# Refining a minibinder against a putative pre-16S rRNA nuclease

The target, a putative pre-16S rRNA nuclease from Acidobacteriota: MTDMDSQPLSRTLAIDIGDAFVGLAMTDRLGVTIEPLFTLRRTRLKDDVKNIARLVRKHEITEIVAGLPLNMDGTEGKRALVSREFAEAVAQATGIAVVCFDERLTTREAHERLNQAGYGTQNRKEVLDQVAAVVLLESYLAEKAYRAARETPPVV

The starting binder, 63 residues long: QLSDAEELRYLIRLAKEEASRGEPDPKVLNGFMKLIYTSKDPEIKEEAAKAFDEYLDAYLDSQ

Here is the predicted structure of the unmutated complex.
């Protein structure tokens, strides 16, 4: 084992949990760029979680964010419960805490990005889950950076 | 423009070649997923799903 693991760079995985699919995106090892990975087909919870845990090991993921699909009034419905169950199972399988992040506007933002990129409604089904995972990750990292800046404001 | 059957055959060949090199490309997974969702031929969709699962294992087991 080399000493490279003593100085790991942060790598964050975003999981957009849907009924039939899981959209995936992650940062590079420097935490600078965000790229879509691919979409997993949902099967059984246990098998889905096992595949996520294998992905976490493969890419040396250090942080995981999962979308929390709240109702527009901010309450948790059935979809939010399913997402929390999935996130909990991932945390247990990986030993990495999973942050559940409010995604009420993520799907709308993903659609807006696809509109701006010239995708028609019919063409976007294939990529929407991956774009939603990217938007989720960007939003999470922006919120995290915003919070860090307020906790240690510059003296000048 | 390739038919669905031709595209599936191409993706399966590409998946085998990349897996044998030890660094499978996740873009092949996206190709299978596209066939699963867009093909009107149920046999192609089923074959693509099986190929997706096999290639996913190869991808996740690579370093």
């Amino acid at each position: 084992m080399t000493d490279m693991d003593s100085q790991p760079l942060s790598r964050t995985l975003a999981i957009d949990i849907g009924d039939a699919f899981v959209g995936l995106a992650m940062t590079d090892r420097l935490g600078v760029t965000i790229e879509p990975l691919f979409t997993l087909r949902r099967t059984r919870l246990k098998d889905d979680v096992k595949n996520i845990a294998r992905l976490v090991r493969k890419h040396e993921i250090t942080e995981i964010v999962a979308g929390l699909p709240l109702n527009m009034d901010g309450t948790e419905g059935k979809r939010a419960l399913v997402s929390r169950e999935f996130a909990e199972a991932v945390a247990q399988a990986t030993g990495i805490a999973v942050v559940c992040f409010d995604e009420r506007l993520t799907t709308r933002e993903a659609h807006e990005r696809l509109n701006q990129a010239g995708y028609g409604t019919q063409n976007r089904k294939e990529v929407l889950d991956q774009v939603a995972a990217v938007v989720l990750l960007e939003s999470y990292l922006a919120e995290k950076a915003y919070r860090a800046a307020r906790e240690t404001p510059p003296v000048v | 423009q390739l038919s669905d059957a031709e595209e599936l055959r191409y993706l399966i060949r590409l998946a085998k070649e990349e897996a044998s090199r030890g660094e499978p490309d996740p873009k092949v997974l996206n190709g299978f997923m596209k066939l699963i969702y867009t093909s009107k031929d149920p046999e192609i969709k089923e074959e693509a799903a099986k190929a997706f699962d096999e290639y996913l294992d190869a991808y996740l087991d690579s370093q």

The target's site centres on strands carrying Phe21 and Pro36 through Arg41. One flanking helix presents Asn51, Arg54, Leu55, Lys58 and His59, and another presents Lys125, Glu126, Asp129 and Gln130. The binder meets this surface mainly with its second and third helices. All structures and binding outcomes here come from computation, not from experiment.

## The charged rim

Trial 1 puts lysine in place of the binder's Tyr37, which is predicted to make a far better binder than the starting design. The tyrosine, on the second helix, only packs against the target's Phe21. Lysine keeps that contact while adding a salt bridge to the target's Asp129 and a hydrogen bond to its backbone at Lys125. A long, greasy stem with a positive tip seems to suit this boundary between aromatic and acidic surface. The edit is kept.

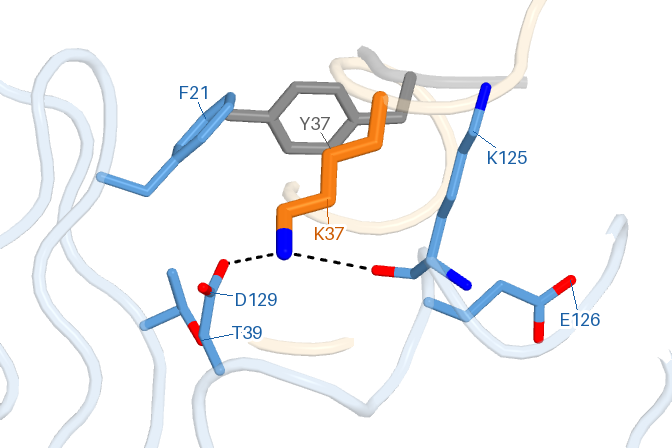
Lysine in place of Tyr37 near the target's Phe21, Lys125 and Asp129, with the old side chain gray, the new one orange and target residues blue. The close-ups each come from a single predicted structure, whose polar contacts are dashed; the text follows the consensus of the predictions, so the two can differ.

With glutamine in place of Thr38 and leucine in place of Asp53, the binder of trial 2 should bind far less avidly than the best design so far. The threonine only grazes the target's Glu126, whereas the aspartate, on the third helix, forms a salt bridge with the target's Arg41. Leucine cannot pair with that charge, a plausible cause, but the variant has no reliable pose to inspect.

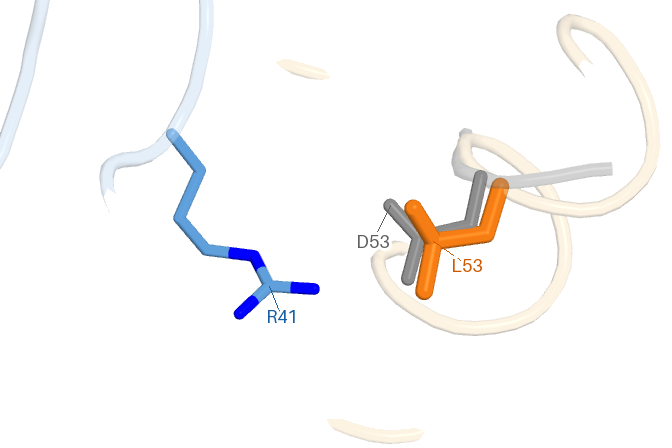
Leucine in place of Asp53 by the target's Arg41, overlaid on the earlier design's pose.

Trial 3 has methionine in place of Lys37 and asparagine in place of Ser62, and the best design so far is predicted to be much the better binder of the two. The variant's placement is uncertain. Methionine lacks the charge that engages the target's Asp129, while the serine, in the binder's tail, hydrogen-bonds to the target's Lys58. Either replacement could matter.

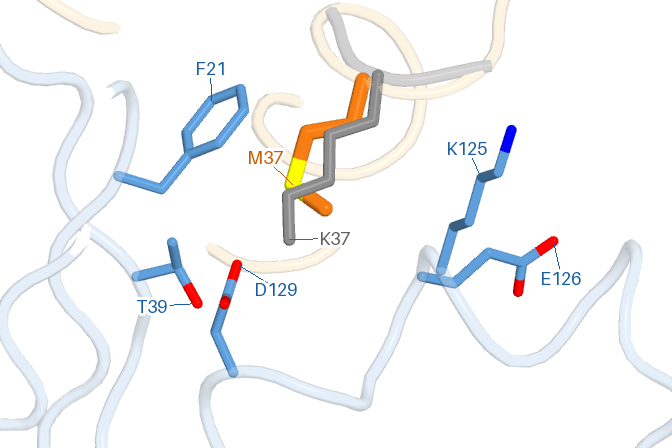
Methionine in place of Lys37 near the target's Phe21, Lys125 and Asp129, overlaid on the earlier design's pose.

In trial 4, the binder bearing aspartate in place of Ser62 is expected to stick far worse than the best design so far. An acid beside the target's Lys58 sounds attractive, yet the aspartate hardly reaches it, and the serine's side-chain and backbone hydrogen bonds both vanish. A new backbone hydrogen bond between the binder's Asp57 and the target's Arg54 does not compensate. Local geometry apparently counts for more here than opposite charge.

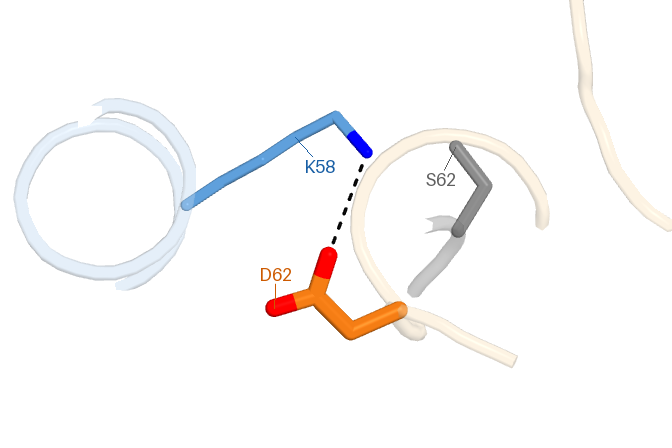
Aspartate in place of Ser62, with the target's Lys58.

The variant of trial 5, with serine in place of Asp53 and alanine in place of Leu60, is predicted to associate far less readily. No dependable pose emerges. Serine gives up the charge facing the target's Arg41, and alanine is probably too small to cover the target's Asn51, Arg54 and Leu55 as leucine does.

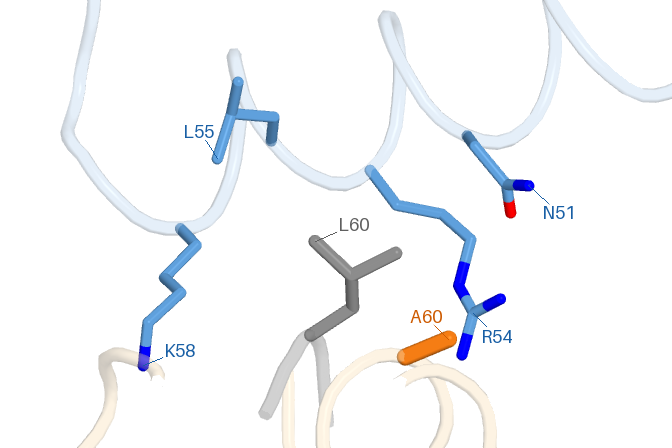
Alanine in place of Leu60 near the target's Asn51, Arg54 and Leu55, overlaid on the earlier design's pose.

## The strand face and its surroundings

Were the binder to take on phenylalanine in place of Met33 and glutamate in place of Asp57, as in trial 6, the predicted result would be a loss of binding. Methionine lies across the target's Phe21, Thr39, Leu40 and Arg41, but the rigid ring reaches only Phe21 and Thr39. Glutamate preserves the salt bridge to the target's Arg54, so reduced packing is the likelier explanation.

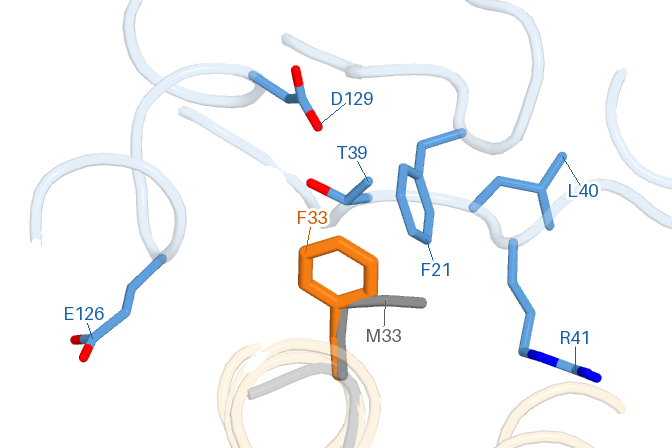
Phenylalanine in place of Met33, with the target's Phe21, Thr39, Leu40 and Arg41.

In trial 7, serine in place of Leu29 and glutamine in place of Asp53 are predicted to leave a poorer binder than the best design so far. Serine only brushes the target's Phe38, against which leucine packs. Glutamine trades the salt bridge with the target's Arg41 for a hydrogen bond to its Asn51. Nearby packing shifts both ways, and either edit could be responsible.

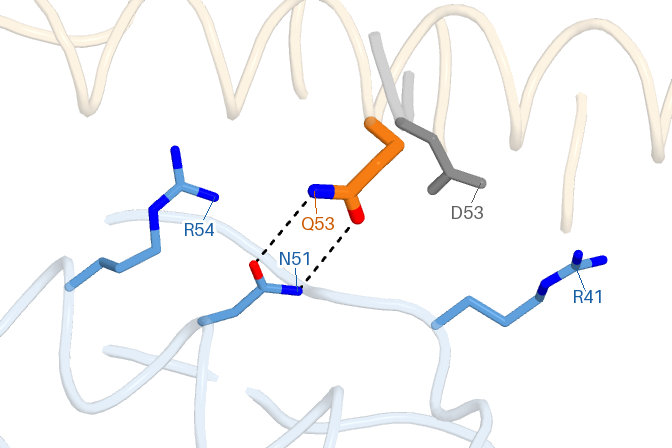
Glutamine in place of Asp53, with the target's Arg41, Asn51 and Arg54.

With isoleucine in place of Met33 and tyrosine in place of Phe52, the binder of trial 8 should bind more avidly than the best design so far. Isoleucine retains the methionine's contacts except with the target's Leu40. Tyrosine, on the third helix, packs on Leu40 as phenylalanine does, adds packing on the target's Arg41, and hydrogen-bonds to the target's backbone at Thr39 and Arg41. The binder's Lys27 and Asn30 also gain hydrogen bonds to the strand's backbone. Satisfying these polar groups may explain the gain, though neither edit is tested alone. Both are carried forward.

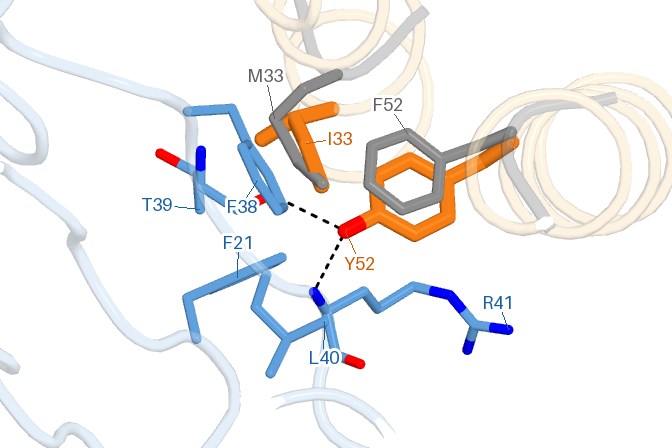
Isoleucine in place of Met33 and tyrosine in place of Phe52, with the target's Phe21 and Phe38 through Arg41.

Trial 9 brings glutamate in place of Ile33 and arginine in place of Lys34, and of the two designs, the best so far is the stronger predicted binder by a wide margin. Glutamate loses the packing on the target's Arg41 and sits close to its Asp129, where like charges probably repel. Arginine still touches the target's Glu126, but without the lysine's salt bridge.

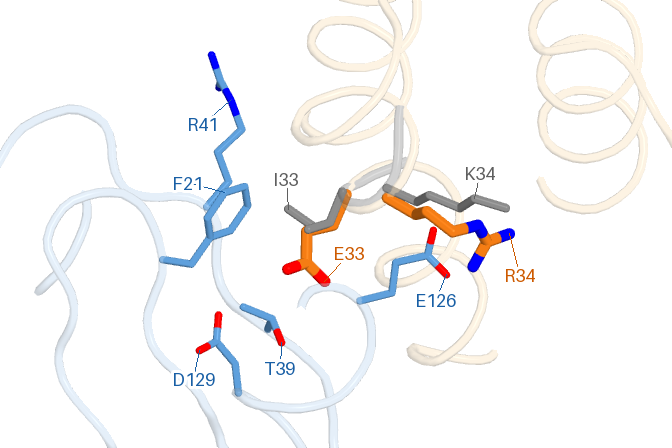
Glutamate in place of Ile33 and arginine in place of Lys34, with the target's Phe21, Arg41, Glu126 and Asp129.

In trial 10, the binder bearing phenylalanine in place of Thr38 and isoleucine in place of Ala49 is expected to stick better than the best design so far. The threonine has no lasting contact, whereas the ring rests on the target's Lys125 and Glu126. Isoleucine packs on the target's Arg41, which alanine scarcely reaches. Charged side chains have nonpolar stretches, and covering these seems to outweigh the lost contact between the binder's Tyr52 and the target's Leu40. Both edits stay.

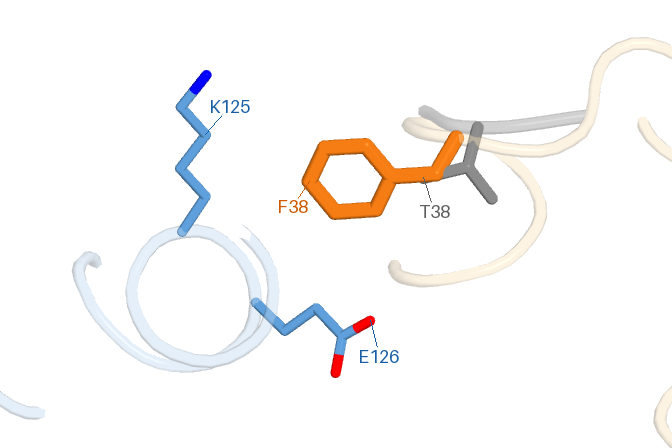
Phenylalanine in place of Thr38, with the target's Lys125 and Glu126.

## Along the binder's third helix

The variant of trial 11, with tyrosine in place of Asp61, is predicted to associate about as readily as the best design so far. The ring packs on the target's Arg54 instead of forming a salt bridge, and the binder's Asp57 loses its bridge to that arginine too. New packing and a backbone hydrogen bond from the binder's Leu60 may offset the losses. The edit is not kept.

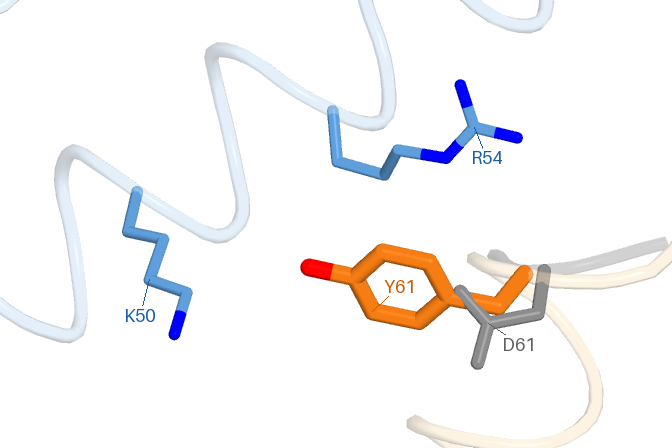
Tyrosine in place of Asp61, with the target's Lys50 and Arg54.

Were the binder to adopt leucine in place of Ile49 and asparagine in place of Leu56, as in trial 12, a large loss of binding would be expected. Leucine at 49 still packs on the target's Arg41, but the polar asparagine only skims the target's Phe38, where Leu56 makes nonpolar contact. The binder's Ile33 and Ile36 lose packing as well. Position 56 is the stronger suspect.

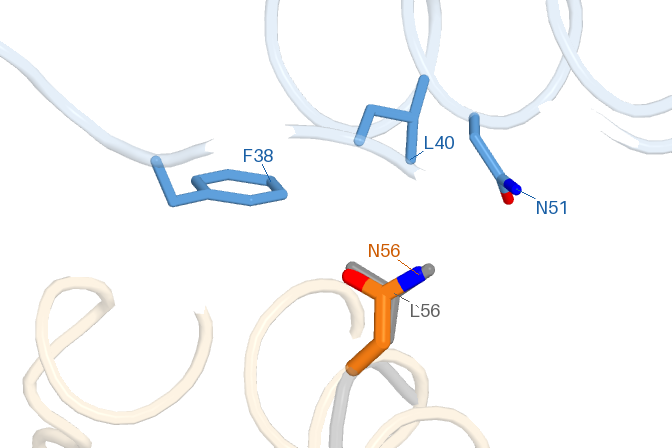
Asparagine in place of Leu56, with the target's Phe38, Leu40 and Asn51.

In trial 13, arginine in place of Lys34 and asparagine in place of Asp57 are predicted to leave binding about unchanged, and neither is retained. This time arginine keeps the salt bridge to the target's Glu126, while asparagine holds the target's Arg54 by a hydrogen bond instead of a charge pair. Arginine's acceptability here points toward glutamate at 33 as the problem in trial 9.

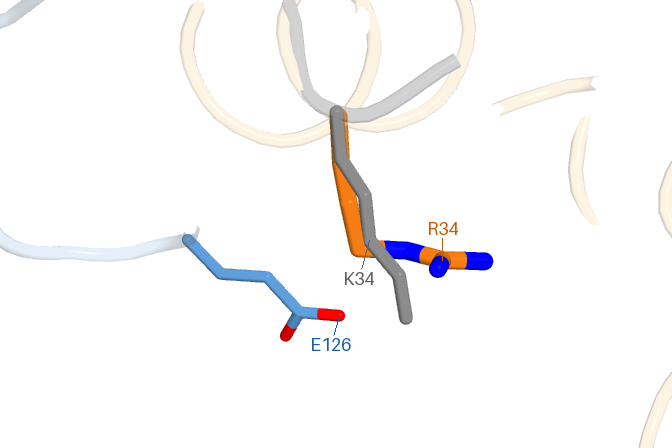
Arginine in place of Lys34, with the target's Glu126.

With glutamine in place of Tyr59, the binder of trial 14 should bind far less avidly than the best design so far. The tyrosine packs among the target's Phe38, Leu55 and Lys58, hydrogen-bonds to its His59, and makes a backbone hydrogen bond with Lys58. Glutamine keeps only a glancing contact with Lys58. The binder's Pro26 and Ser62 also lose their hold, suggesting that the tyrosine anchors this whole corner.

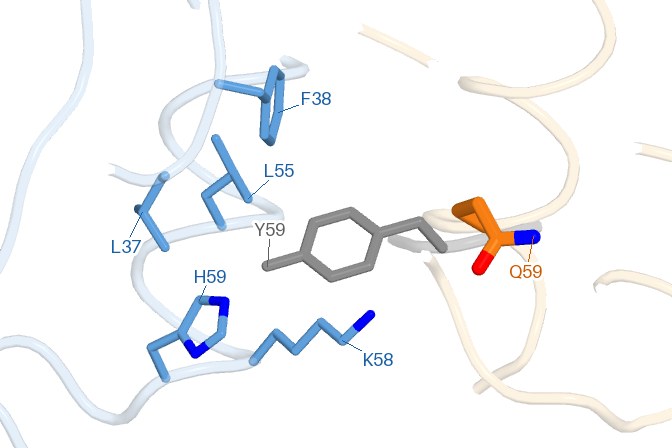
Glutamine in place of Tyr59, with the target's Phe38, Leu55, Lys58 and His59.

## The central strand and the neighbouring helix

Trial 15 has tyrosine in place of both Leu29 and Asn30, and between this variant and the best design so far, the prediction strongly favors the latter. Tyr29 still packs on the target's Phe38 and adds its Leu37. Tyr30 keeps contact with the target's Gln130, but gives up the asparagine's packing on Phe38 and hydrogen bond to the target's Thr39 backbone. The binder's Pro26 and Ile33 lose contacts too, as though the rings crowd the second helix off the strand.

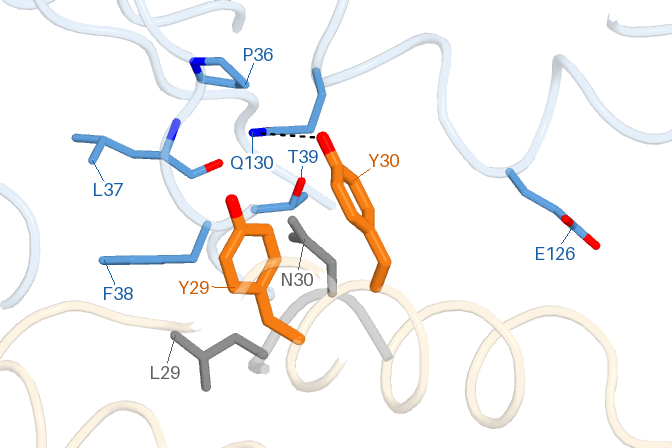
Tyrosine in place of Leu29 and Asn30, with the target's Leu37, Phe38, Thr39 and Gln130.

In trial 16, the binder bearing aspartate in place of Ile33 and tryptophan in place of Asp57 is expected to stick far worse. Aspartate puts a charge against the target's Phe21 and no longer packs on its Arg41, echoing the earlier glutamate. Tryptophan forfeits the salt bridge to the target's Arg54 and makes little contact in return. Both may contribute.

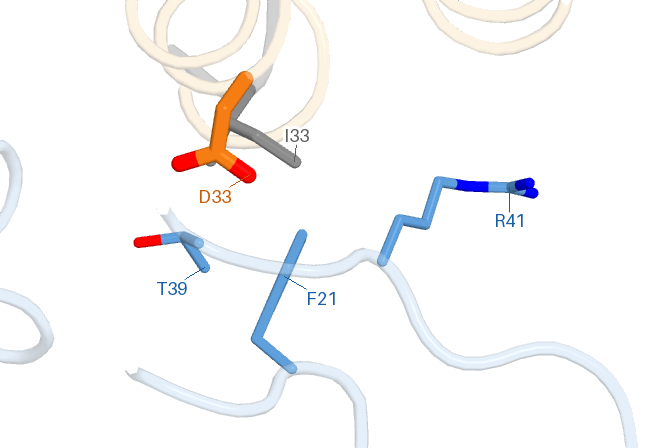
Aspartate in place of Ile33, with the target's Phe21, Thr39 and Arg41.

The variant of trial 17, with phenylalanine in place of Tyr59 and glutamate in place of Asp61, is predicted to associate less readily than the best design so far. Glutamate maintains the bridge to the target's Arg54. Phenylalanine still meets the target's Phe38 and Lys58, but loses the packing on its Leu55 and the hydrogen bond to its His59. The drop is smaller than with glutamine at 59, suggesting that ring and hydroxyl each help.

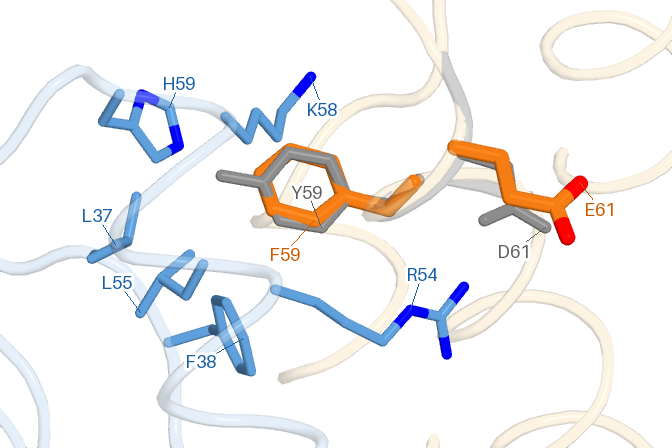
Phenylalanine in place of Tyr59 and glutamate in place of Asp61, with the target's Phe38, Arg54, Leu55, Lys58 and His59.

Were the binder to take on asparagine in place of Leu60 and leucine in place of Ser62, as in trial 18, the computed result would be a large loss of binding. Asparagine hydrogen-bonds to the target's Asn51 and still touches its Arg54, but leaves its Leu55. Leucine at 62 keeps the backbone hydrogen bond to the target's Lys58 but has no hydroxyl to offer. Either loss could account for the drop.

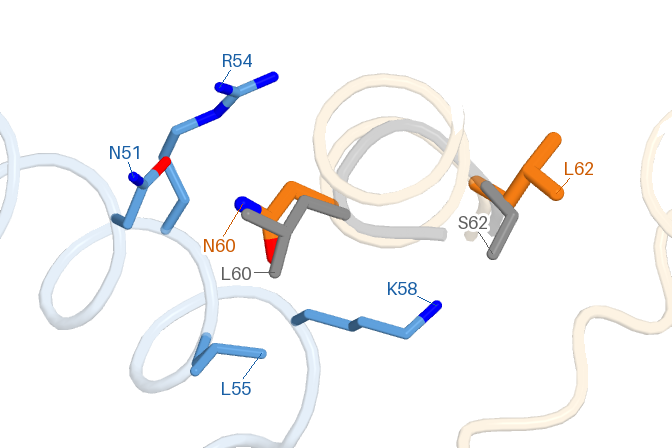
Asparagine in place of Leu60 and leucine in place of Ser62, with the target's Asn51, Arg54, Leu55 and Lys58.

## The whole interface

The best design overall comes from trial 10: QLSDAEELRYLIRLAKEEASRGEPDPKVLNGFIKLIKFSKDPEIKEEAIKAYDEYLDAYLDSQ

It carries Ile33, Lys37, Phe38, Ile49 and Tyr52, has a confidently modelled interface, and is predicted to bind far better than the starting design.

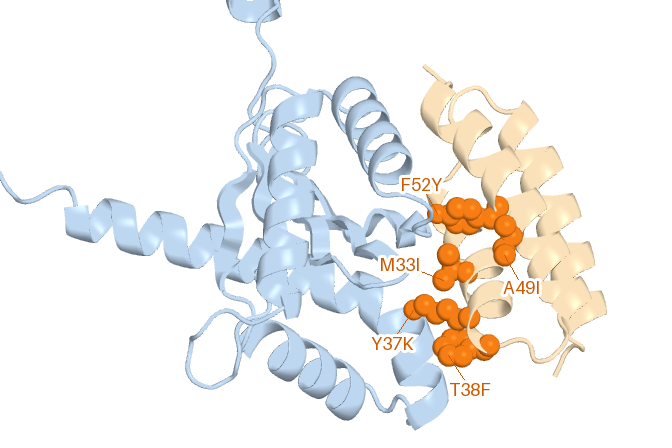
The final complex, with the target pale blue, the binder pale orange and the side chains that differ from the start as orange spheres.

The predictions favor a nonpolar centre with well-placed polar groups around it. The clearest preferences, from single edits, are binder Lys37 spanning the target's Phe21 and Asp129, binder Tyr59 between the target's Phe38 and His59, and binder Ser62 at the target's Lys58.

Paired edits suggest the rest. The binder does best with aliphatic side chains at 29, 33, 49, 56 and 60, a ring at 38, and Asn30 and Tyr52 hydrogen-bonding to the target's strand backbone. Its Asp53 appears to matter opposite the target's Arg41, and a positive residue at 34 suits the target's Glu126. The binder's acids at 57 and 61, facing the target's Arg54, look more negotiable.

The predictions argue against acids at binder positions 33 and 62, paired bulky rings at 29 and 30, and small or polar replacements for the residues covering the target's Phe38 and Leu55.